# Designing a nanobody against a tetratricopeptide repeat protein

The target is a tetratricopeptide repeat protein from Candidatus Microthrix sp.

Target sequence: TPDAVRAHSVSLNKIGDVYRAQGDWTQAEAAYQSSLNIRERLAEQLGTPEALRDHSISLNKLSELQDLVEPGS

Starting nanobody, numbered sequentially along its chain: EVQLVESGGGLVQAGGSLRLSCAASGFSIIRSFPTWYRQAPGKEREWVAAIDILGSTHYADSVKGRFTISRDNSKNTVYLQMNSLKPEDTAVYYCNVDDLRGGDDPPEYWGQGTQVTVSS

Backbone model:
């Protein structure tokens, strides 16, 4: 169901957070990317503001990680 | 203190244009999810437009092709350009911004709203 699929994406973000705290950028990126892939599909399927927001949250997780690897201004 | 201040509303004739602004203070909109909503008298608040951190824009069917959401990170401001306005667009327009740094439970901020009135 959409709720179960979303819950999986939340868990992936939490897993990514753990890897990020451990300094394992590769595994953090993989977890966040998996969450993003799920949320892209949900946003396309549902088209709701809530699904779009969740998608942006996962985009931001990857962006924050990229800043740690390759700091920007 | 976090604030969102909308401006740019007013009275306009059908077919006209208005540009709404939502100036944020107390936090940065760079890692945020800005959204515009509107509420007409006697109706429920409805979603109008959203823009993500990569600049992808999304619109309700009723405004697609006529409204454009944008942001200027250097001014910490979100905009809604409203063209080809119709009397049906008459509503109080609200800026809503989620701070995505909070993860999956982000802080959510709302402005007080700005009135848009479109006369026929």
């Amino acid at each position: 169901t959409p709720d179960a699929v979303r819950a999986h994406s939340v868990s992936l973000n939490k897993i990514g957070d753990v890897y990020r705290a451990q300094g394992d950028w590769t595994q953090a990126e993989a977890a966040y990317q998996s969450s993003l892939n799920i949320r892209e599909r949900l946003a396309e399927q549902l088209g709701t503001p809530e699904a779009l927001r969740d998608h942006s949250i996962s985009l931001n997780k990857l962006s924050e990680l990229q800043d740690l690897v390759e700091p920007g201004s | 203190e976090v604030q969102l201040v909308e401006s740019g509303g007013g009275l306009v004739q059908a077919g006209g244009s208005l540009r709404l602004s939502c100036a944020a203070s107390g936090f940065s909109i760079i890692r945020s999810f800005p959204t515009w909503y509107r509420q007409a008298p006697g109706k429920e608040r409805e979603w109008v437009a959203a823009i993500d951190i990569l600049g992808s824009t999304h619109y309700a069917d009723s405004v697609k092709g006529r409204f454009t959401i944008s942001r200027d990170n250097s001014k910490n401001t979100v905009y809604l350009q409203m063209n080809s306005l119709k009397p049906e667009d008459t509503a109080v327009y609200y800026c809503n911004v989620d701070d995505l740094r909070g993860g999956d439970d982000p802080p959510e901020y709302w402005g007080q709203g700005t009135q848009v009135t479109v006369s026929s």

All structures and outcomes here are computed predictions, and none has been measured in a lab.

## 1. Asp104Gln

What does Asp104Gln do to the starting nanobody's predicted affinity?

It lowers it. In the binder's CDR3 loop, Asp104 forms a salt bridge with target Arg39 and a hydrogen bond with target Asn13. With glutamine, the binder cannot be placed reliably, which suggests that the negative charge helps despite lying near target Asp54. The starting nanobody remains the baseline, the best design so far.

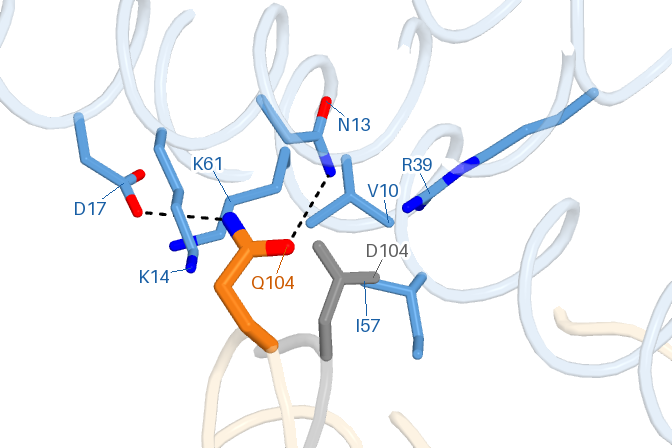
Asp104Gln near target Asn13 and Arg39, with the old side chain gray, the new one orange and target residues blue. The close-ups each come from a single predicted structure, whose polar contacts are dashed; the text counts only contacts that most of the models share.

## 2. Asp52Lys + Asp98Gln + Asp104Gly

Is this design predicted to bind better or worse than the baseline?

Far worse. Binder Asp98 and Asp104 form salt bridges with target Arg53 and Arg39, respectively, while Asp52 in CDR2 only grazes target Ser56. Neutralizing both bridging acids is a plausible cause, but the new binding arrangement is uncertain and the three effects cannot be separated.

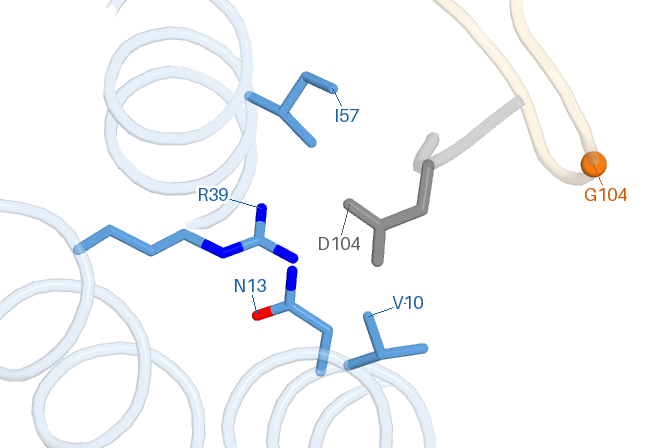
Asp104Gly laid onto the baseline pose, near target Asn13 and Arg39.

## 3. Arg31Asn + Phe33Leu

Up, down or flat: where does predicted binding go?

Sharply down. In CDR1, Arg31 hydrogen-bonds to target Asn60 and Ser63, lies against Glu64 and pairs with Asp67. Binder Phe33 rests on target Leu52 and Arg53. Both replacements are smaller and one removes a charge, so either could explain why no convincing complex emerges.

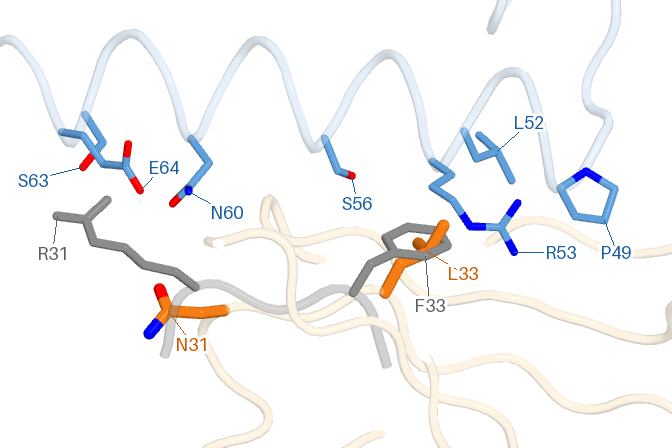
Arg31Asn + Phe33Leu with target Leu52, Arg53, Asn60 and Ser63.

## 4. Arg31Lys + Phe33Tyr + Arg101Lys

What do these replacements do to modelled affinity?

They lower it. Lysine keeps arginine's charge but offers fewer hydrogen bonds, and tyrosine adds a hydroxyl to the ring beside target Leu52. Binder Arg101 only skims target Asn60 and Glu64. The new pose is unreliable, so it is unclear which of these conservative changes matters.

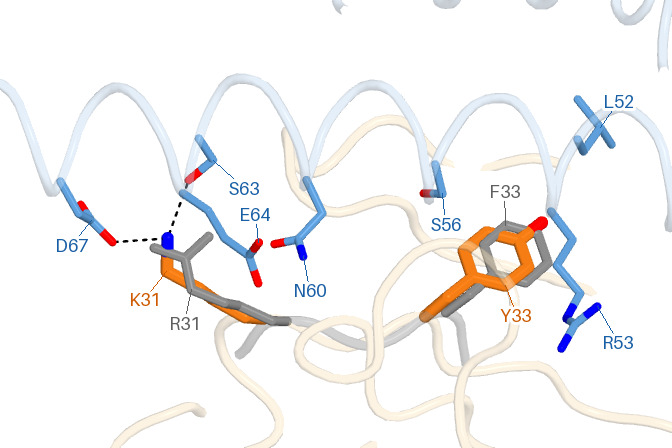
Arg31Lys + Phe33Tyr with target Leu52, Arg53, Asn60 and Asp67.

## 5. Phe33Thr

Should we expect Phe33Thr to bind better or worse than the baseline?

Much worse. Threonine is small and polar, and the design finds no dependable position on the target. This isolates binder position 33, suggesting that a broad ring is needed to cover target Leu52 and Arg53.

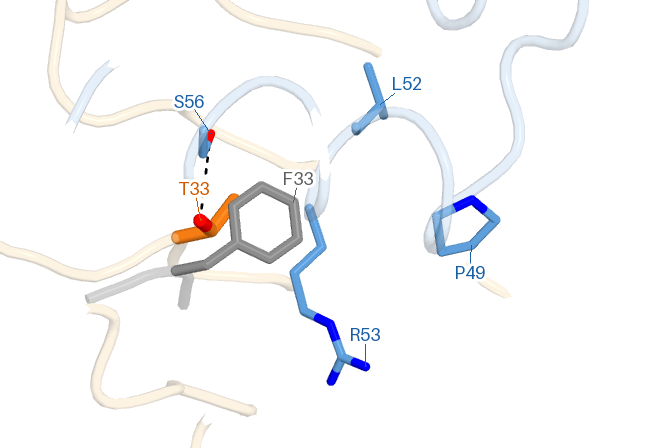
Phe33Thr beside target Leu52, Arg53 and Ser56.

## 6. Phe33Asn + Leu100Ala + Arg101Gln

Does computed binding go up, go down or stay flat?

It goes far down. Besides losing the Phe33 ring and the Arg101 charge, the binder shortens Leu100, which lies across target Ser56, Ile57 and Asn60. Lost nonpolar surface is a likely cause, though there is no trustworthy new complex to inspect.

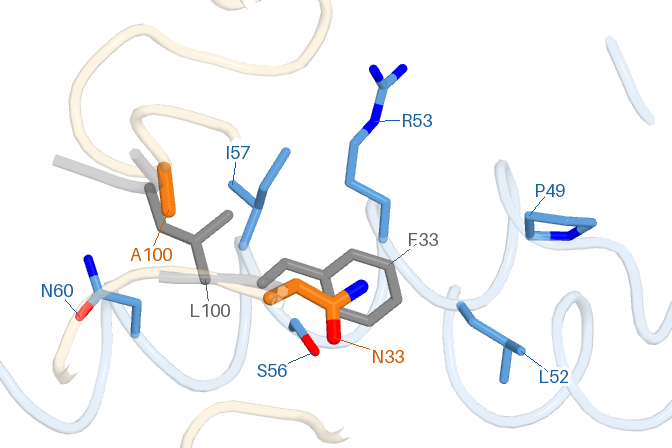
Phe33Asn + Leu100Ala laid onto the baseline pose, near target Leu52, Arg53, Ile57 and Asn60.

## 7. Pro107Val

What does Pro107Val do to predicted affinity?

It raises it greatly. Neither residue at this CDR3 position keeps in contact with the target, so direct contacts do not explain the gain. Removing proline's backbone constraint may let the loop settle more favorably. Pro107Val is carried into the new baseline.

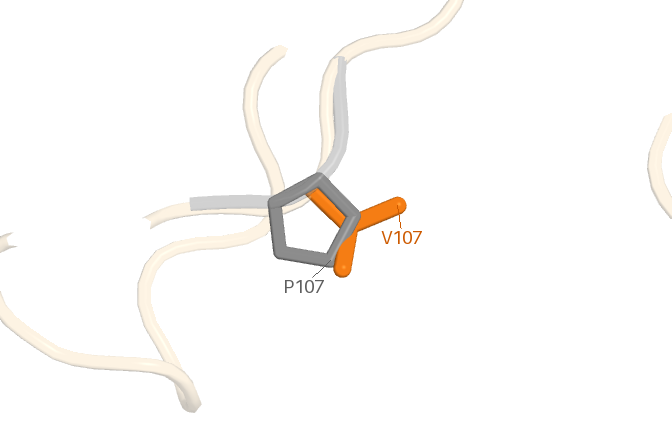
Pro107Val, with no target residue close enough to be drawn.

## 8. Arg31Asn + Leu54Met + Asp104Leu

If you are weighing an order for this design, is it predicted to bind better or worse?

Far worse. Binder Asn31 merely brushes target Asn60, losing arginine's network. Leu104 gives up target Asn13 and Arg39 for contact with Asp17 and a backbone hydrogen bond to Lys61. Binder Met54 meets target Leu59 as leucine does. Binder Arg101 gains salt bridges to target Glu64 and Asp67, apparently too little compensation.

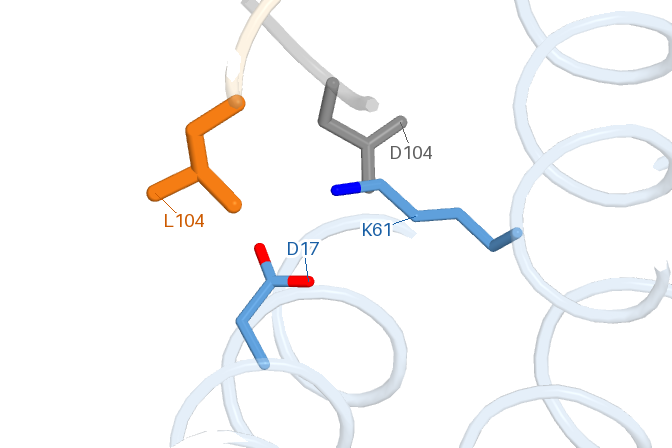
Asp104Leu near target Asp17 and Lys61, with the old binder laid onto the new pose.

## 9. Phe33Val

Up, down or flat: how does Phe33Val move modelled binding?

Steeply down. In the current baseline, Phe33 covers target Leu52, Arg53 and Ser56, whereas valine reaches only Leu52. Binder Trp47 also loses target Leu52, and binder Ile53 and Leu100 lose their packing against target Asn60. Being hydrophobic seems insufficient without the ring's size.

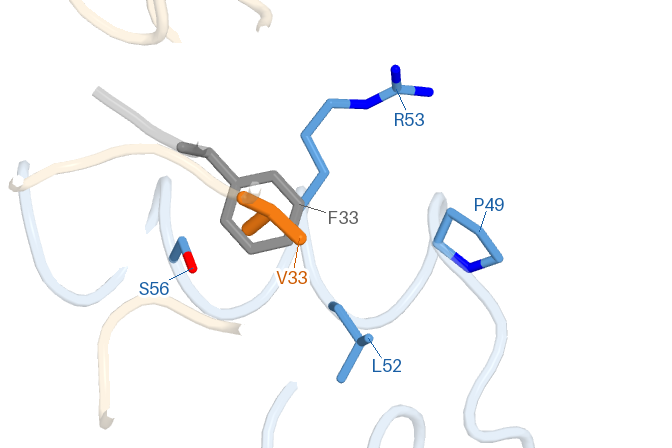
Phe33Val beside target Leu52, Arg53 and Ser56.

## 10. Phe33Asp

What does Phe33Asp do to expected affinity?

It lowers it greatly. Aspartate could in principle pair with target Arg53, but no reliable complex is predicted. A short, charged group is probably a poor substitute for a ring against target Leu52.

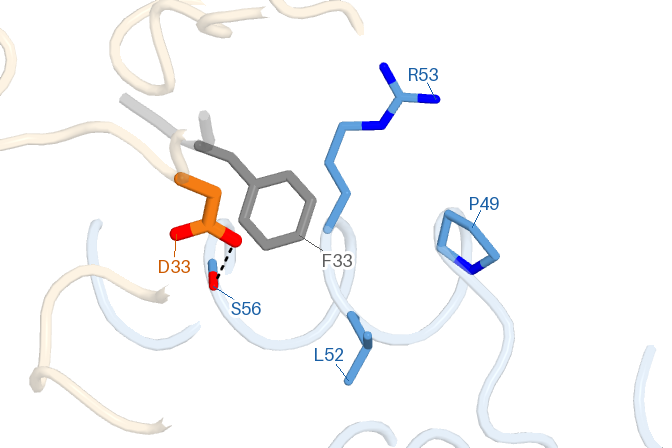
Phe33Asp beside target Pro49, Leu52, Arg53 and Ser56.

## 11. Asp52Thr + Arg101Tyr

Is predicted binding better or worse with this pair?

Much worse. Before and after, binder position 52 only grazes target Ser56, and position 101 only grazes target Asn60 and Glu64. Binder Ile53 even gains contact with Ser56. The contacts do not explain this drop.

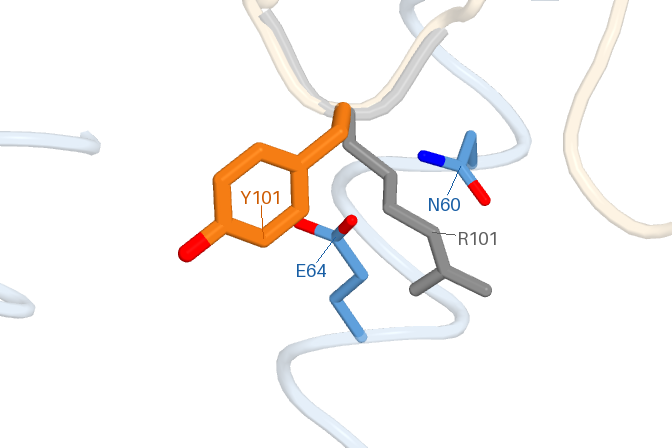
Arg101Tyr near target Asn60 and Glu64.

## 12. Arg31Tyr + Leu54Val

Is computed binding up, down or flat?

Down, by a lot. Binder Tyr31 holds none of arginine's contacts with target Asn60, Ser63, Glu64 and Asp67, and the shorter Val54 scarcely reaches target Leu59. Binder Phe33 and Trp47 also lose contact with target Ser56 and Leu52, respectively. Either replacement could contribute.

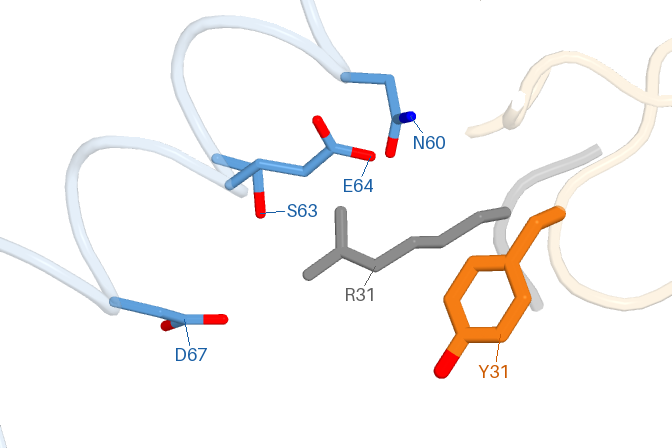
Arg31Tyr with target Asn60, Ser63, Glu64 and Asp67.

## 13. Leu54Phe

What does Leu54Phe do to predicted affinity?

It leaves it about the same. Both side chains at this CDR2 position rest against target Leu59, which seems to accept either large nonpolar partner. The baseline keeps Leu54.

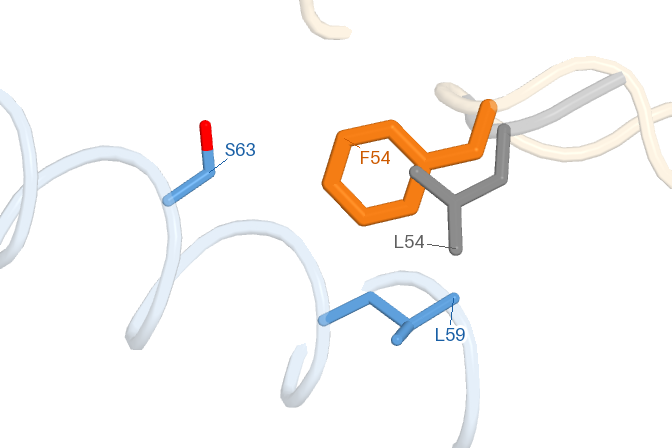
Leu54Phe beside target Leu59 and Ser63.

## 14. Phe33Leu + Asp104Tyr + Pro106Gln

Is this design expected to bind better or worse than the baseline?

Far worse. The binder loses its ring at position 33 and its charged partner for target Arg39, while polar glutamine replaces the proline lying against target Ile57. Its placement becomes uncertain, and no single replacement can take the blame.

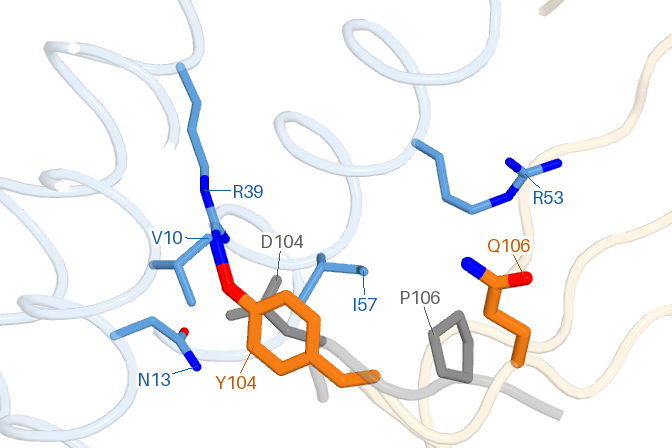
Asp104Tyr + Pro106Gln with target Asn13, Arg39, Arg53 and Ile57.

## 15. Asp52Gly + Asp98Ala

Up, down or flat: how does this pair affect modelled binding?

Up. Binder Ala98 still lies against target Arg53, though the salt bridge is gone, and binder Pro106 now meets Arg53 too. Gly52 only skims target Ser56, but its neighbor Ile53 gains packing and a backbone hydrogen bond there. Smaller, uncharged residues may allow a closer fit, although neither is tested alone. Both join Val107 in the baseline.

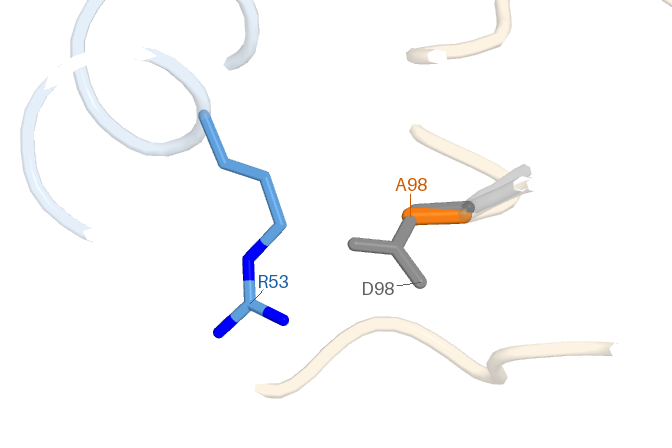
Asp98Ala beside target Arg53.

## 16. Arg31Asn + Gly52Asp

What do these replacements do to computed affinity?

They lower it sharply. Binder Asn31 keeps a hydrogen bond to target Asn60 but loses Ser63, Glu64 and Asp67. Restored Asp52 grazes target Ser56 as glycine does, and binder Leu100 loses a backbone hydrogen bond to target Asn60. Arginine's reach and charge probably matter, but Asp52 may share the blame.

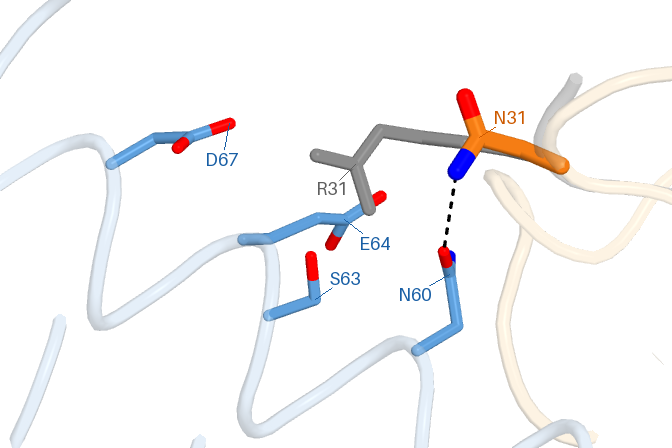
Arg31Asn with target Asn60, Ser63, Glu64 and Asp67.

## 17. Arg101Gly + Gly103Arg

Is predicted binding better or worse when arginine moves along CDR3?

Much worse. Contact stays marginal at both positions, 101 near target Asn60 and Glu64, and 103 near target Ile57 and Lys61. Binder Arg31 loses contact with Glu64, while Asp104 no longer lies near the like charge of target Asp54. These shifts hardly explain the drop; moving a flexible glycine may change the loop's preferred shape.

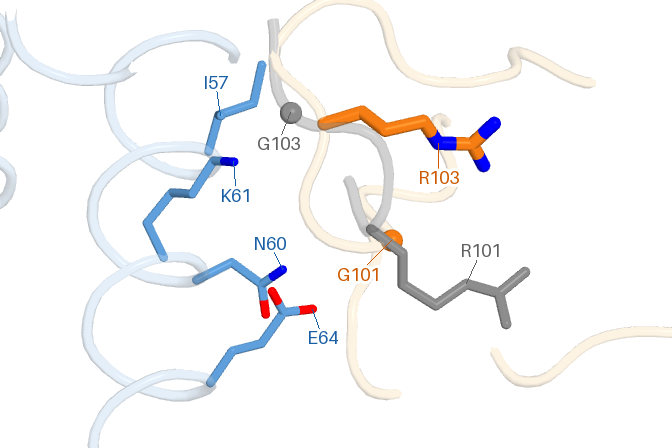
Arg101Gly + Gly103Arg near target Ile57, Asn60, Lys61 and Glu64.

## 18. Leu54Phe + Gly102Tyr + Pro106Val

Does expected binding go up, go down or stay flat?

It goes up. Binder Phe54 keeps target Leu59, and Tyr102, like glycine, makes no lasting contact. Val106 keeps target Arg53 but loses Ile57, while binder Asp104 gains contact with target Val10. Leu54Phe alone is neutral on an earlier baseline, which hints at a CDR3 effect without proving it. All three enter the baseline.

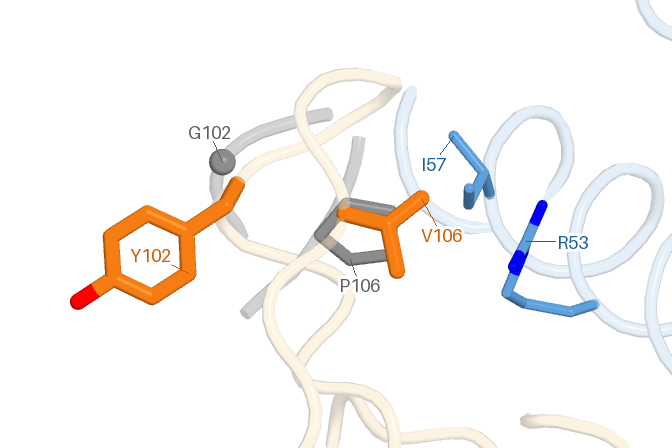
Gly102Tyr + Pro106Val with target Arg53 and Ile57.

## 19. Leu100Glu

What does Leu100Glu do to predicted affinity?

It lowers it greatly. Glutamate keeps leucine's contacts with target Ser56, Ile57 and Asn60 and adds a hydrogen bond to Ser56, while binder Phe54 gains target Ser63. However, binder Ile53 loses its backbone hydrogen bond to Ser56 and its packing against target Ser56 and Leu59. That disruption, and the cost of partly burying a charge, probably outweigh the gains. Leu100 stays.

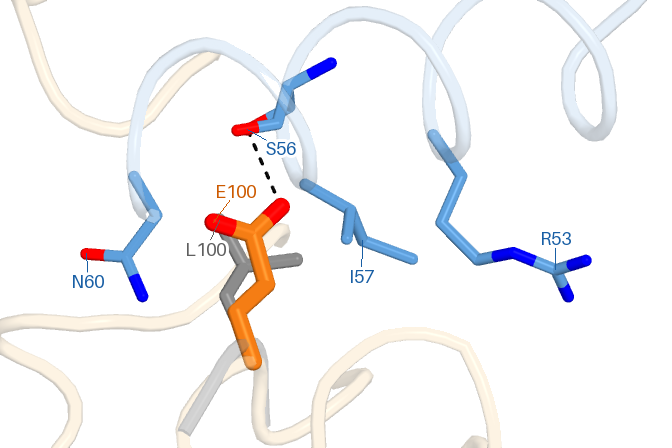
Leu100Glu among target Arg53, Ser56, Ile57 and Asn60.

## What this target wants from a binder

Design 18 is the best overall, and is predicted to bind far better than the start. It carries Asp52Gly + Leu54Phe + Asp98Ala + Gly102Tyr + Pro106Val + Pro107Val, and its interface is modelled with confidence.

Final sequence: EVQLVESGGGLVQAGGSLRLSCAASGFSIIRSFPTWYRQAPGKEREWVAAIGIFGSTHYADSVKGRFTISRDNSKNTVYLQMNSLKPEDTAVYYCNVADLRYGDDVVEYWGQGTQVTVSS

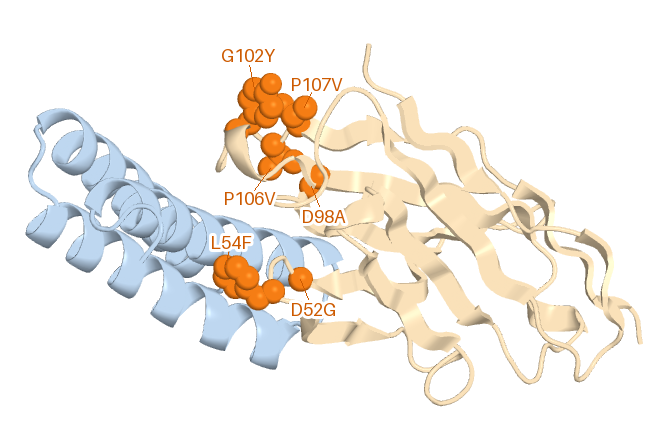
The final complex, with the target pale blue, the binder pale orange and side chains that differ from the start as orange spheres.

The predictions favor a nonpolar center against the target's helical surface. Binder Phe33 covers target Leu52, Arg53 and Ser56, and binder Leu100 covers target Ser56, Ile57 and Asn60. Binder Ile53 and either leucine or phenylalanine at 54 meet target Leu59. Binder Trp47 and His58, never varied, rest against target Pro49 and Leu52.

Around that center, they favor matched charges: binder Asp104 for target Arg39 and Asn13, and binder Arg31 for target Asp67, Asn60 and Ser63, although Arg31 is only ever replaced alongside other residues. In the final model, binder Glu108 pairs with target Arg53. Small, uncharged residues at binder positions 52 and 98 are favored as a pair, and valine is strongly preferred to proline at 107.

The predictions argue against small or polar residues at binder position 33, an acid at 100, and losing the charges at 31 or 104. They also urge care with residues that make little contact: every design replacing binder Arg101 fares worse, though none changes it alone.